The binder covers a strongly basic patch on ribosome-binding factor A from Agathobacter rectalis. The patch is a stretch of helix that presents arginine and lysine side chains, together with the loops around it. The binder is a nanobody (VHH) of 119 residues. None of the designs described here has been made or assayed, so every structure and every effect on binding is a computed prediction.

Target sequence: MRKNSIKNIRINEEVMRELSNIIRGEIKDPRINPMTSVVAVEVAPDLKTAKAYISVLGDKKSQADTLAGLKSAEGYIRRTLAKNINLRNTPAITFIIDQSIEYGVEMSKKIDEVTKNLKED

Starting nanobody: QVQLAETGGGLVQPGGARTLSCAASESISSFNYMGWYRQAPGKPRELVAEISSSGTTNYGDSLKGRFTISRDNAANTVNLQMNNLAPEDTALYYCNADRESGGYLEVYWGQGTQVTVSS

A model of the two together, with the target as the first chain:
């Protein structure tokens, strides 16, 4: 258990770092929002699949376009991961929109609206 | 066990040209992609060029236009023509092949061939 946990933590961190690099600098699909971040990666214990949680600053259309772009590039991303971090078996990547940043932005907007209304009084 | 063997490395003058060749122990058509990566000392390995079994090519960002990848099915090799070489092209050049089989991505590497561009 302990050895598998250490391996999974190291793999998650390496995959997250490399995904961030690939998305930021190696994918040229215009559907991908330049304000896209990888916030977490969960590689399955059997190393066959991984979930990549991404944050996209933008509206629902921008989020959907980014997801479509990442799905279209998944084969390239997977091959690039395998070659850059020397994984023998590289997981298939599922991209998932992380809503936590969207929630924070909406809360900031509500705070600004309340503050603005107070000043106008 | 897939084996990849690189040839064509060596010393070259700035502005010069060189062709790298990668021979495979299997038919090159059995791979989804074959290609070339390079690694200079102290730097990460980077894509130079790759070519799919259908002939689709992909090049590293700053290398397009100077380098050309091709397949030679008769010789069972994948070749990299490098033109107008500069000192920043000095690196160990690795042949790479990959394919998906049974849900697994199989990745194979050659031993590498050194290309040195002296100023």
């Amino acid at each position: 258990m302990r050895k598998n946990s250490i391996k999974n933590i190291r793999i998650n961190e390496e995959v997250m770092r490399e995904l961030s690099n690939i998305i930021r600098g190696e994918i040229k699909d215009p559907r991908i929002n330049p304000m896209t971040s990888v916030v977490a990666v969960e590689v399955a214990p059997d190393l066959k699949t991984a979930k990549a949680y991404i944050s996209v600053l933008g509206d629902k259309k921008s989020q959907a376009d980014t997801l479509a772009g990442l799905k279209s590039a998944e084969g390239y991303i997977r091959r690039t991961l395998a070659k850059n971090i020397n994984l023998r078996n590289t997981p298939a990547i599922t991209f998932i929109i992380d809503q936590s940043i969207e929630y924070g932005v909406e809360m900031s907007k509500k705070i600004d609206e309340v503050t603005k209304n107070l000043k106008e009084d | 066990q897939v084996q990849l063997a690189e040839t064509g490395g060596g010393l070259v003058q700035p502005g010069g040209a060189r062709t790298l060749s990668c021979a495979a122990s299997e038919s090159i058509s059995s791979f989804n992609y074959m290609g070339w990566y390079r690694q200079a000392p102290g730097k990460p390995r980077e894509l130079v060029a790759e070519i799919s079994s259908s002939g689709t090519t992909n090049y590293g960002d700053s290398l397009k236009g100077r380098f050309t990848i091709s397949r030679d099915n008769a010789a069972n090799t994948v070749n990299l023509q490098m033109n107008n070489l500069a000192p920043e092209d000095t690196a160990l050049y690795y042949c790479n092949a990959d394919r998906e089989s049974g849900g697994y991505l199989e990745v194979y590497w050659g031993q590498g061939t050194q290309v040195t561009v002296s100023s």

Residues are numbered sequentially along each chain, without an antibody numbering scheme. In the starting model, the binder's E50 (CDR2) and D98 (CDR3) form salt bridges with both R79 and K83 on the target helix. The binder's Y37, N96 and W109 also gather around K83, and its Y33 (CDR1) rests against R79. From CDR3, E100 and the G103 backbone hold the target's R78, L105 lies against R78 and R79, and Y104 reaches the target's K48 and N89. Framework residue D61 pairs with the target's K28.

Each candidate is built on the reference, meaning the best design so far, and compared with it. Mutations are always in the binder.

## Candidate 1: Y33G, Y104F, L105P

Together, Y33G, Y104F and L105P are predicted to impair binding severely. The model cannot place this candidate reliably, so only the old contacts offer clues. Glycine removes the CDR1 ring from the target's R79, phenylalanine lacks the hydroxyl for a hydrogen bond to K48, and proline constrains CDR3 where leucine lies against R78 and R79. Any of these could contribute, and the starting design remains the reference.

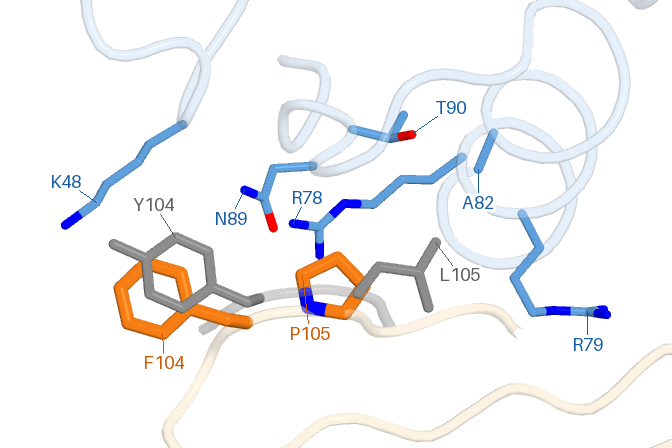
L105P and Y104F, laid onto the earlier design's pose near the target's K48, R78, R79 and N89, with old side chains in gray, new ones in orange and target residues in blue. In every panel, a dashed line is a polar contact in that particular model; the text goes by what most predictions agree on, which may be fewer bonds.

## Candidate 2: L105I

With L105I, predicted affinity rises. Isoleucine keeps leucine's contacts with the target's R78 and R79 and also reaches A82, which the binder's V107 now touches as well. Isoleucine is similarly hydrophobic but branches closer to the backbone, a shape that seems to fit better between the arginine stems and the small alanine. L105I is carried forward in the new reference.

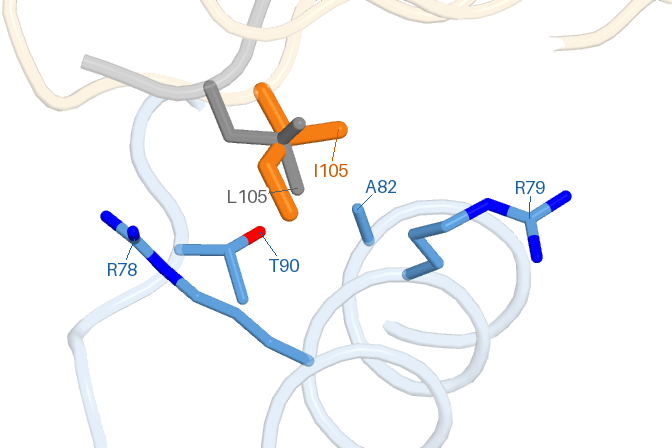
L105I beside the target's R78, R79 and A82.

## Candidate 3: D98W, G103W

The CDR3 pair D98W and G103W is far inferior by the score, and no dependable pose emerges. In the reference, D98 forms salt bridges with the target's R79 and K83, which tryptophan cannot do. G103 binds R78 through its backbone, and a bulky side chain there may disturb the loop's shape. Neither mutation is kept.

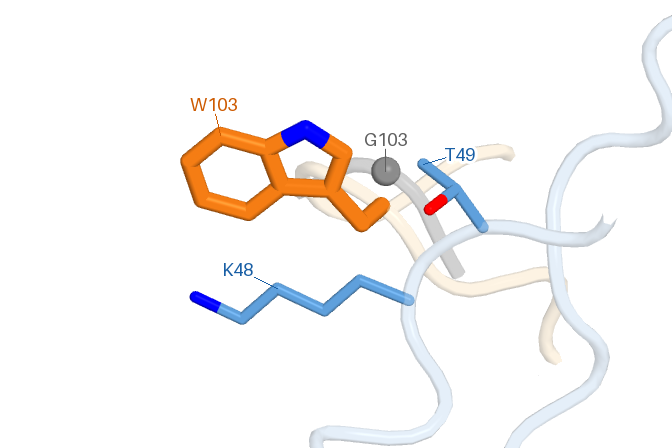
G103W with the target's K48 and T49.

## Candidate 4: E50G, N58S, Y104R

Predicted affinity falls sharply with E50G, N58S and Y104R, and the binder's position becomes uncertain. E50G deletes the CDR2 carboxylate that bridges the target's R79 and K83. Y104R puts a positive charge where tyrosine lies against K48 and N89, while N58 has no stable contact to lose. Poorer charge matching is a plausible cause, and the reference stays as it is.

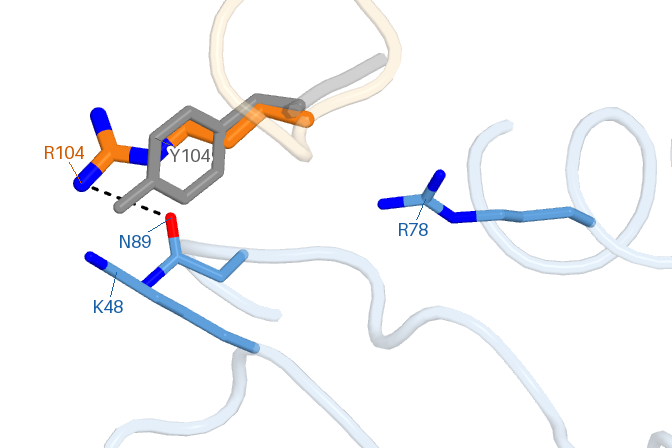
Y104R near the target's K48, R78 and N89.

## Candidate 5: Y33F

Y33F leaves predicted affinity essentially unchanged. Phenylalanine rests against the target's R79 just as tyrosine does, which suggests that the ring makes this contact and the hydroxyl adds little. The reference keeps Y33.

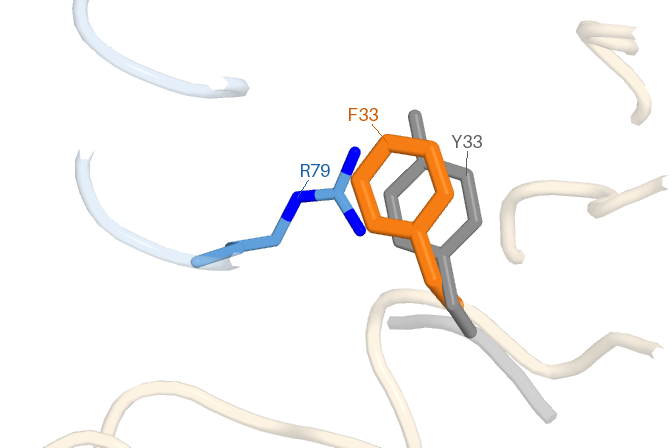
Y33F next to the target's R79.

## Candidate 6: Y33R

On its own, Y33R is expected to reduce affinity greatly, and the model finds no trustworthy pose. An aromatic ring can lie favorably against an arginine such as the target's R79. A second arginine gives up that ring and brings a like charge, which probably explains the result. The mutation is dropped.

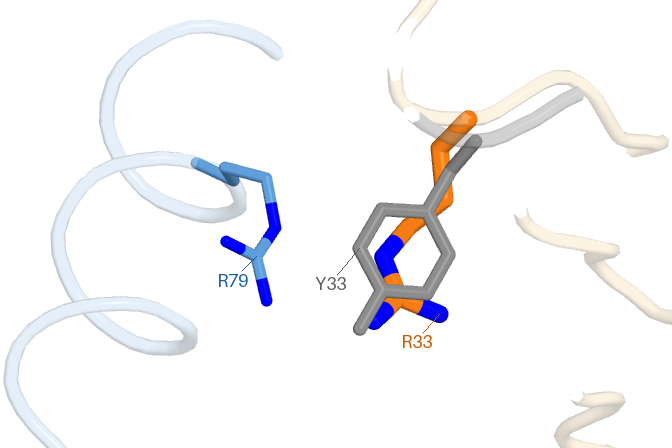
Y33R with the target's R79.

## Candidate 7: E50N, D98M

Combining E50N with D98M is predicted to impair binding heavily, leaving the complex without a well-defined arrangement. Both original residues form salt bridges with the target's R79 and K83, and both replacements are neutral. The result fits a need for negative charge here, although it does not show which acid matters more. Both acids stay in the reference.

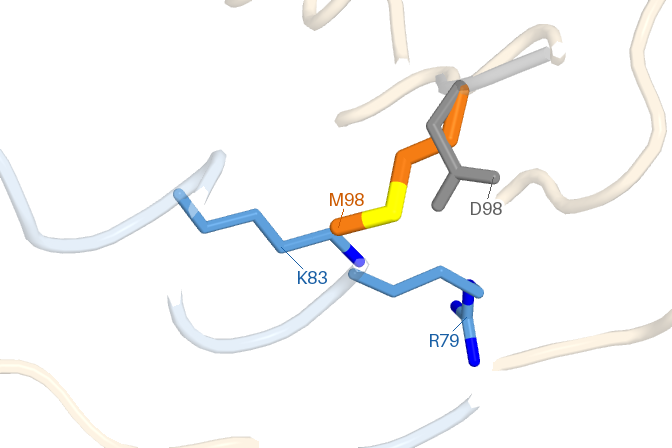
D98M, laid onto the earlier design's pose, by the target's R79 and K83.

## Candidate 8: E50R, G103R, Y104F

The candidate carrying E50R, G103R and Y104F is much inferior by the score and cannot be placed with any certainty. E50R reverses the charge facing the target's R79 and K83, and G103R adds another positive charge where the backbone binds R78. Y104F retains a ring for K48 and N89 and looks the mildest of the three. Repulsion is the likely problem, and the reference is unchanged.

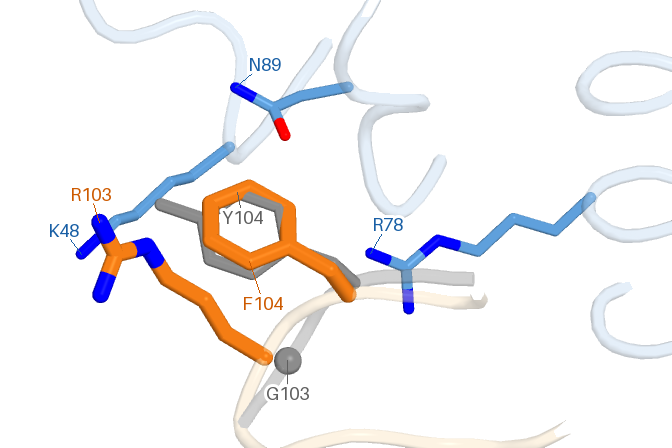
Y104F and G103R, laid onto the earlier design's pose, near the target's K48, R78 and N89.

## Candidate 9: S53R, Y104D

S53R with Y104D is predicted to improve binding. Aspartate at 104 gives up tyrosine's contact with the target's K48, stays against N89 and gains a hydrogen bond to the backbone of T90. A short acidic side chain is well suited to accepting such a bond amid basic residues. Position 53 in CDR2 makes no lasting contact as serine or arginine, so the contacts point to D104, but the two effects are not separated. Both mutations enter the reference.

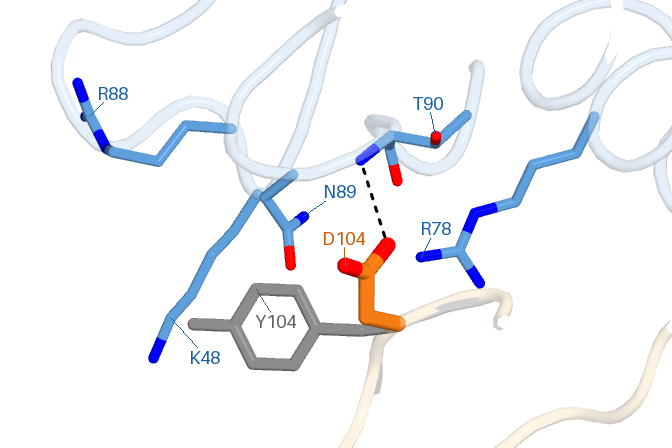
Y104D among the target's K48, R78, R88, N89 and T90.

## Candidate 10: Y33W, V107L

With Y33W and V107L, predicted affinity drops steeply. Both larger side chains keep their partners, W33 against the target's R79 and L107 against A82 and K83. However, the binder's N96 and D98 lose their close packing with K83. The added bulk at either position may unsettle the fit around that lysine, and neither mutation is retained.

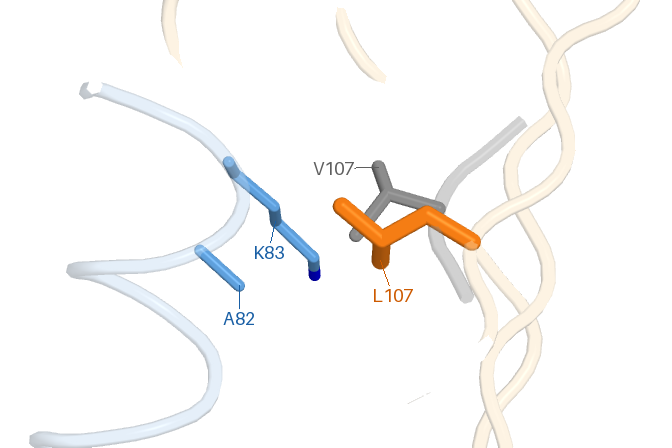
V107L beside the target's A82 and K83.

## Candidate 11: S54D

S54D is neither superior nor inferior by the score. This CDR2 position has no consistent contact with the target before or after, so the added charge has no direct partner. The reference keeps S54.

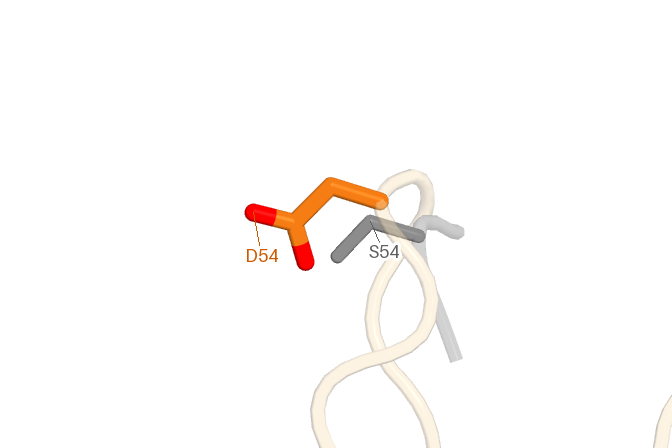
S54D, with no target residue close enough to be drawn.

## Candidate 12: Y33L, N58L, I105E

Y33L, N58L and I105E together are expected to reduce affinity substantially, and no reliable pose is found. Leucine at 33 removes the ring from the target's R79, while N58 only grazes Y76 in the reference. I105E puts a charge into a hydrophobic contact with A82 and the stems of R78 and R79. An acid may be unwelcome there even on so basic a surface, though the other mutations cloud that reading. All three are discarded.

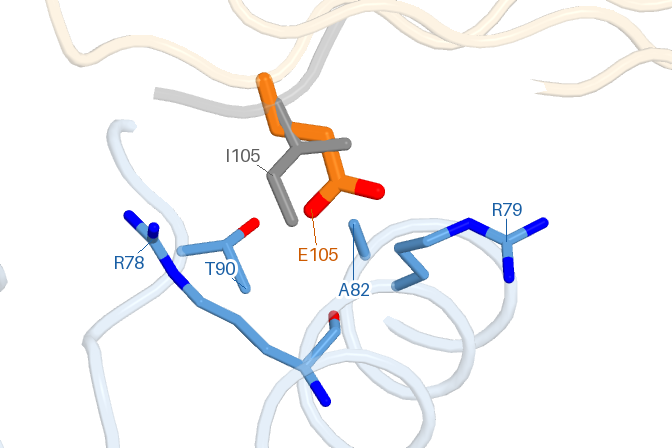
I105E, laid onto the earlier design's pose, near the target's R78, R79 and A82.

## Candidate 13: Y33E, G103L, D104Y

A large fall in predicted affinity follows Y33E, G103L and D104Y, with the binder's placement left in doubt. Glutamate could in principle pair with the target's R79, but it replaces the ring contact. Leucine may strain the backbone that binds R78, and restoring tyrosine gives up the aspartate that binds T90. Earlier references hold a pose with Y104, so suspicion falls more on the other two mutations. The reference stands.

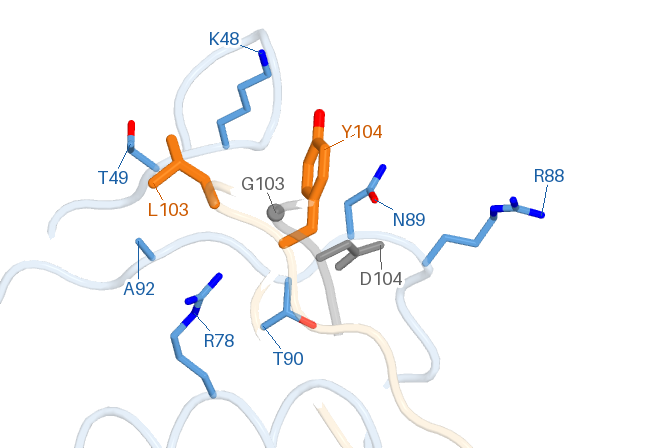
D104Y and G103L near the target's K48, R78, N89 and T90.

## Candidate 14: N32D, Y33F, S54D

The combination of N32D, Y33F and S54D is expected to enhance affinity. The contacts do not explain the gain: F33 rests against the target's R79 as tyrosine does, and neither aspartate has a stable partner. Y33F and S54D each make little difference alone, which hints at N32D in CDR1 or at a joint effect, perhaps longer-range attraction to the basic patch. This candidate becomes the reference, with all three mutations.

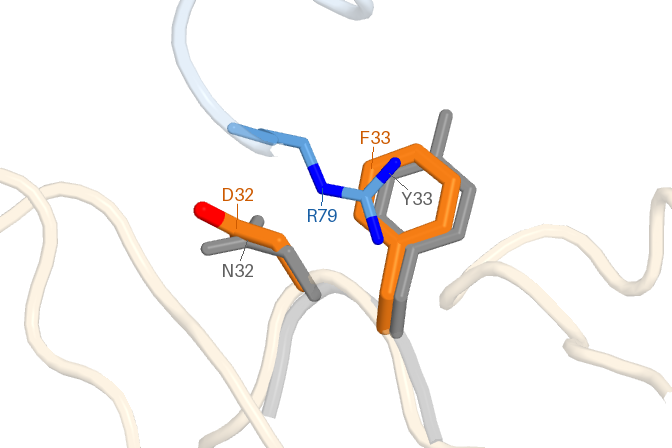
Y33F and N32D with the target's R79.

## Candidate 15: F33Q, D104G

By the score, F33Q with D104G is markedly inferior. Glutamine still touches the target's R79, but the binder's D98 loses its salt bridge to that arginine. Glycine at 104 gives up both N89 and the hydrogen bond to T90, and merely brushes R78. The ring at 33 may help position R79, although the loss cannot be assigned to one mutation. F33 and D104 remain in the reference.

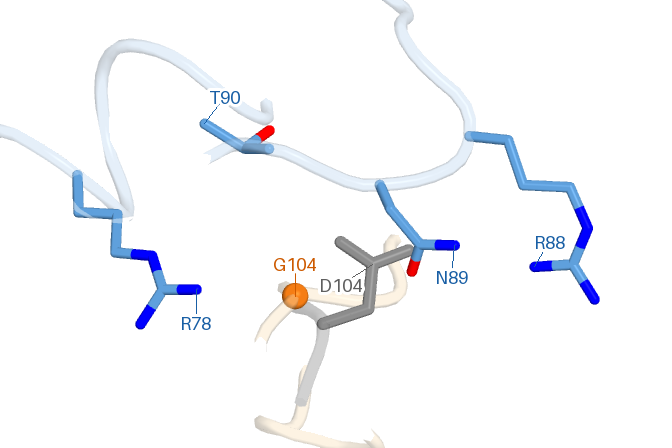
D104G near the target's R78, N89 and T90.

## Candidate 16: F33V, N96E, D104G

F33V, N96E and D104G are predicted to impair binding strongly, and the model settles on no clear pose. Valine removes the ring from the target's R79, and glycine again removes the side chain that meets N89 and T90. N96E lengthens a residue that hydrogen-bonds to K83 and adds an acid near E50 and D98. Whatever that charge might offer, it does not rescue the candidate, which is set aside.

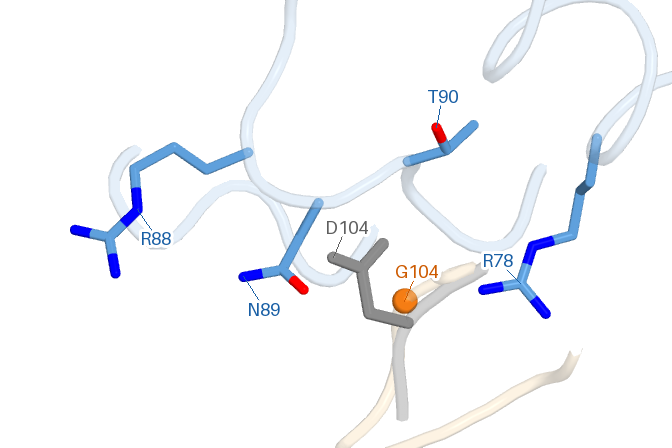
D104G with the target's R78, R88, N89 and T90.

## Candidate 17: E50H, N96L, E100D

Predicted affinity is far lower with E50H, N96L and E100D, and the pose is unreliable. Mostly neutral histidine is a poor substitute for the acid bridging the target's R79 and K83, and leucine's side chain cannot hydrogen-bond to K83. E100D keeps its charge but has less reach toward R78. Weaker polar contacts along the helix are a reasonable explanation, and none of the mutations is adopted.

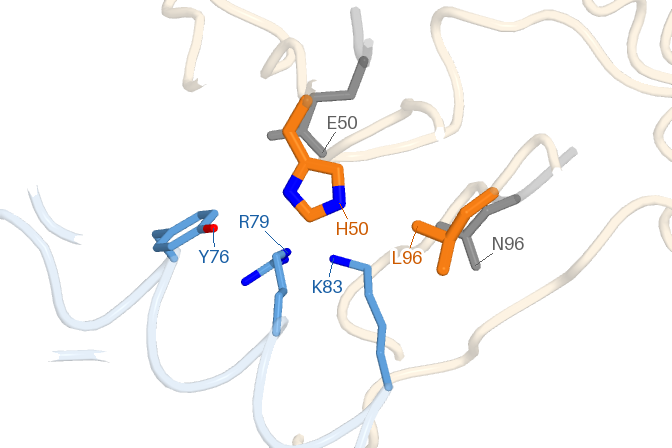
E50H and N96L near the target's Y76, R79 and K83.

## Candidate 18: E50M, Y59W

E50M together with Y59W is expected to reduce affinity by a wide margin. Methionine loses the salt bridges to the target's R79 and K83 and only skims K83, while tryptophan at 59 in CDR2 loses tyrosine's faint contact with K28. The binder's D32 now pairs with R79, apparently without making up the difference. The missing E50 charge is the likelier cause, and the reference holds.

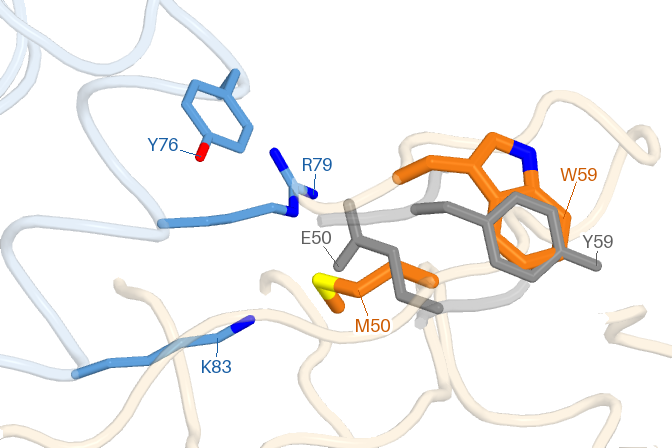
E50M and Y59W with the target's Y76, R79 and K83.

## The resulting design

Candidate 14 is the best design overall. It carries N32D, Y33F, S53R, S54D, Y104D and L105I, and its predicted affinity is far above that of the start. Confidence in its modelled interface is moderate.

Final nanobody: QVQLAETGGGLVQPGGARTLSCAASESISSFDFMGWYRQAPGKPRELVAEISRDGTTNYGDSLKGRFTISRDNAANTVNLQMNNLAPEDTALYYCNADRESGGDIEVYWGQGTQVTVSS

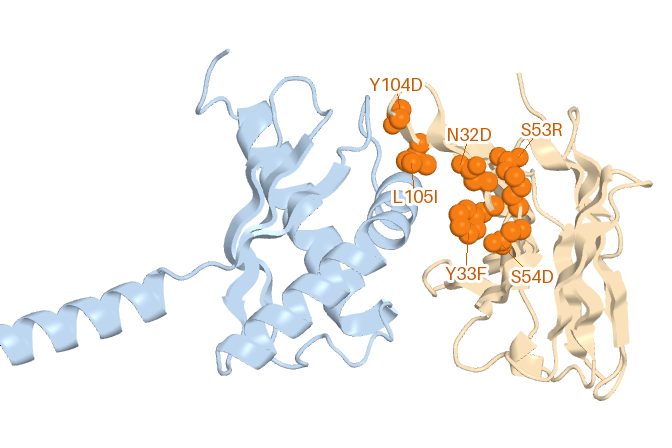
The whole final complex, with the target in pale blue, the binder in pale orange and the side chains that differ from the start as orange spheres.

## What the target wants

The predictions favor acids at binder positions 50 and 98, facing the target's R79 and K83. Every candidate that replaces either one scores much worse, although each also carries other mutations. In the final model, the binder's Y37 and N96 hydrogen-bond to K83, R45 binds its backbone and W109 lies against it. The binder's E100 and G103 hold the target's R78, and D61 pairs with K28.

Around these polar contacts, the predictions favor phenylalanine or tyrosine at 33 against R79, isoleucine at 105 against R78 and A82, and valine at 107 against A82 and K83. Aspartate at 104 appears to suit the target's loop at N89 and T90.

They argue against arginine at 33 and, less directly, against other positive charges facing the basic helix, side chains at 103, glycine at 104 and extra bulk around K83. Added negative charge is no general remedy: it accompanies predicted gains at the edge of the interface, but not where it replaces the packing residues at 33 or 105.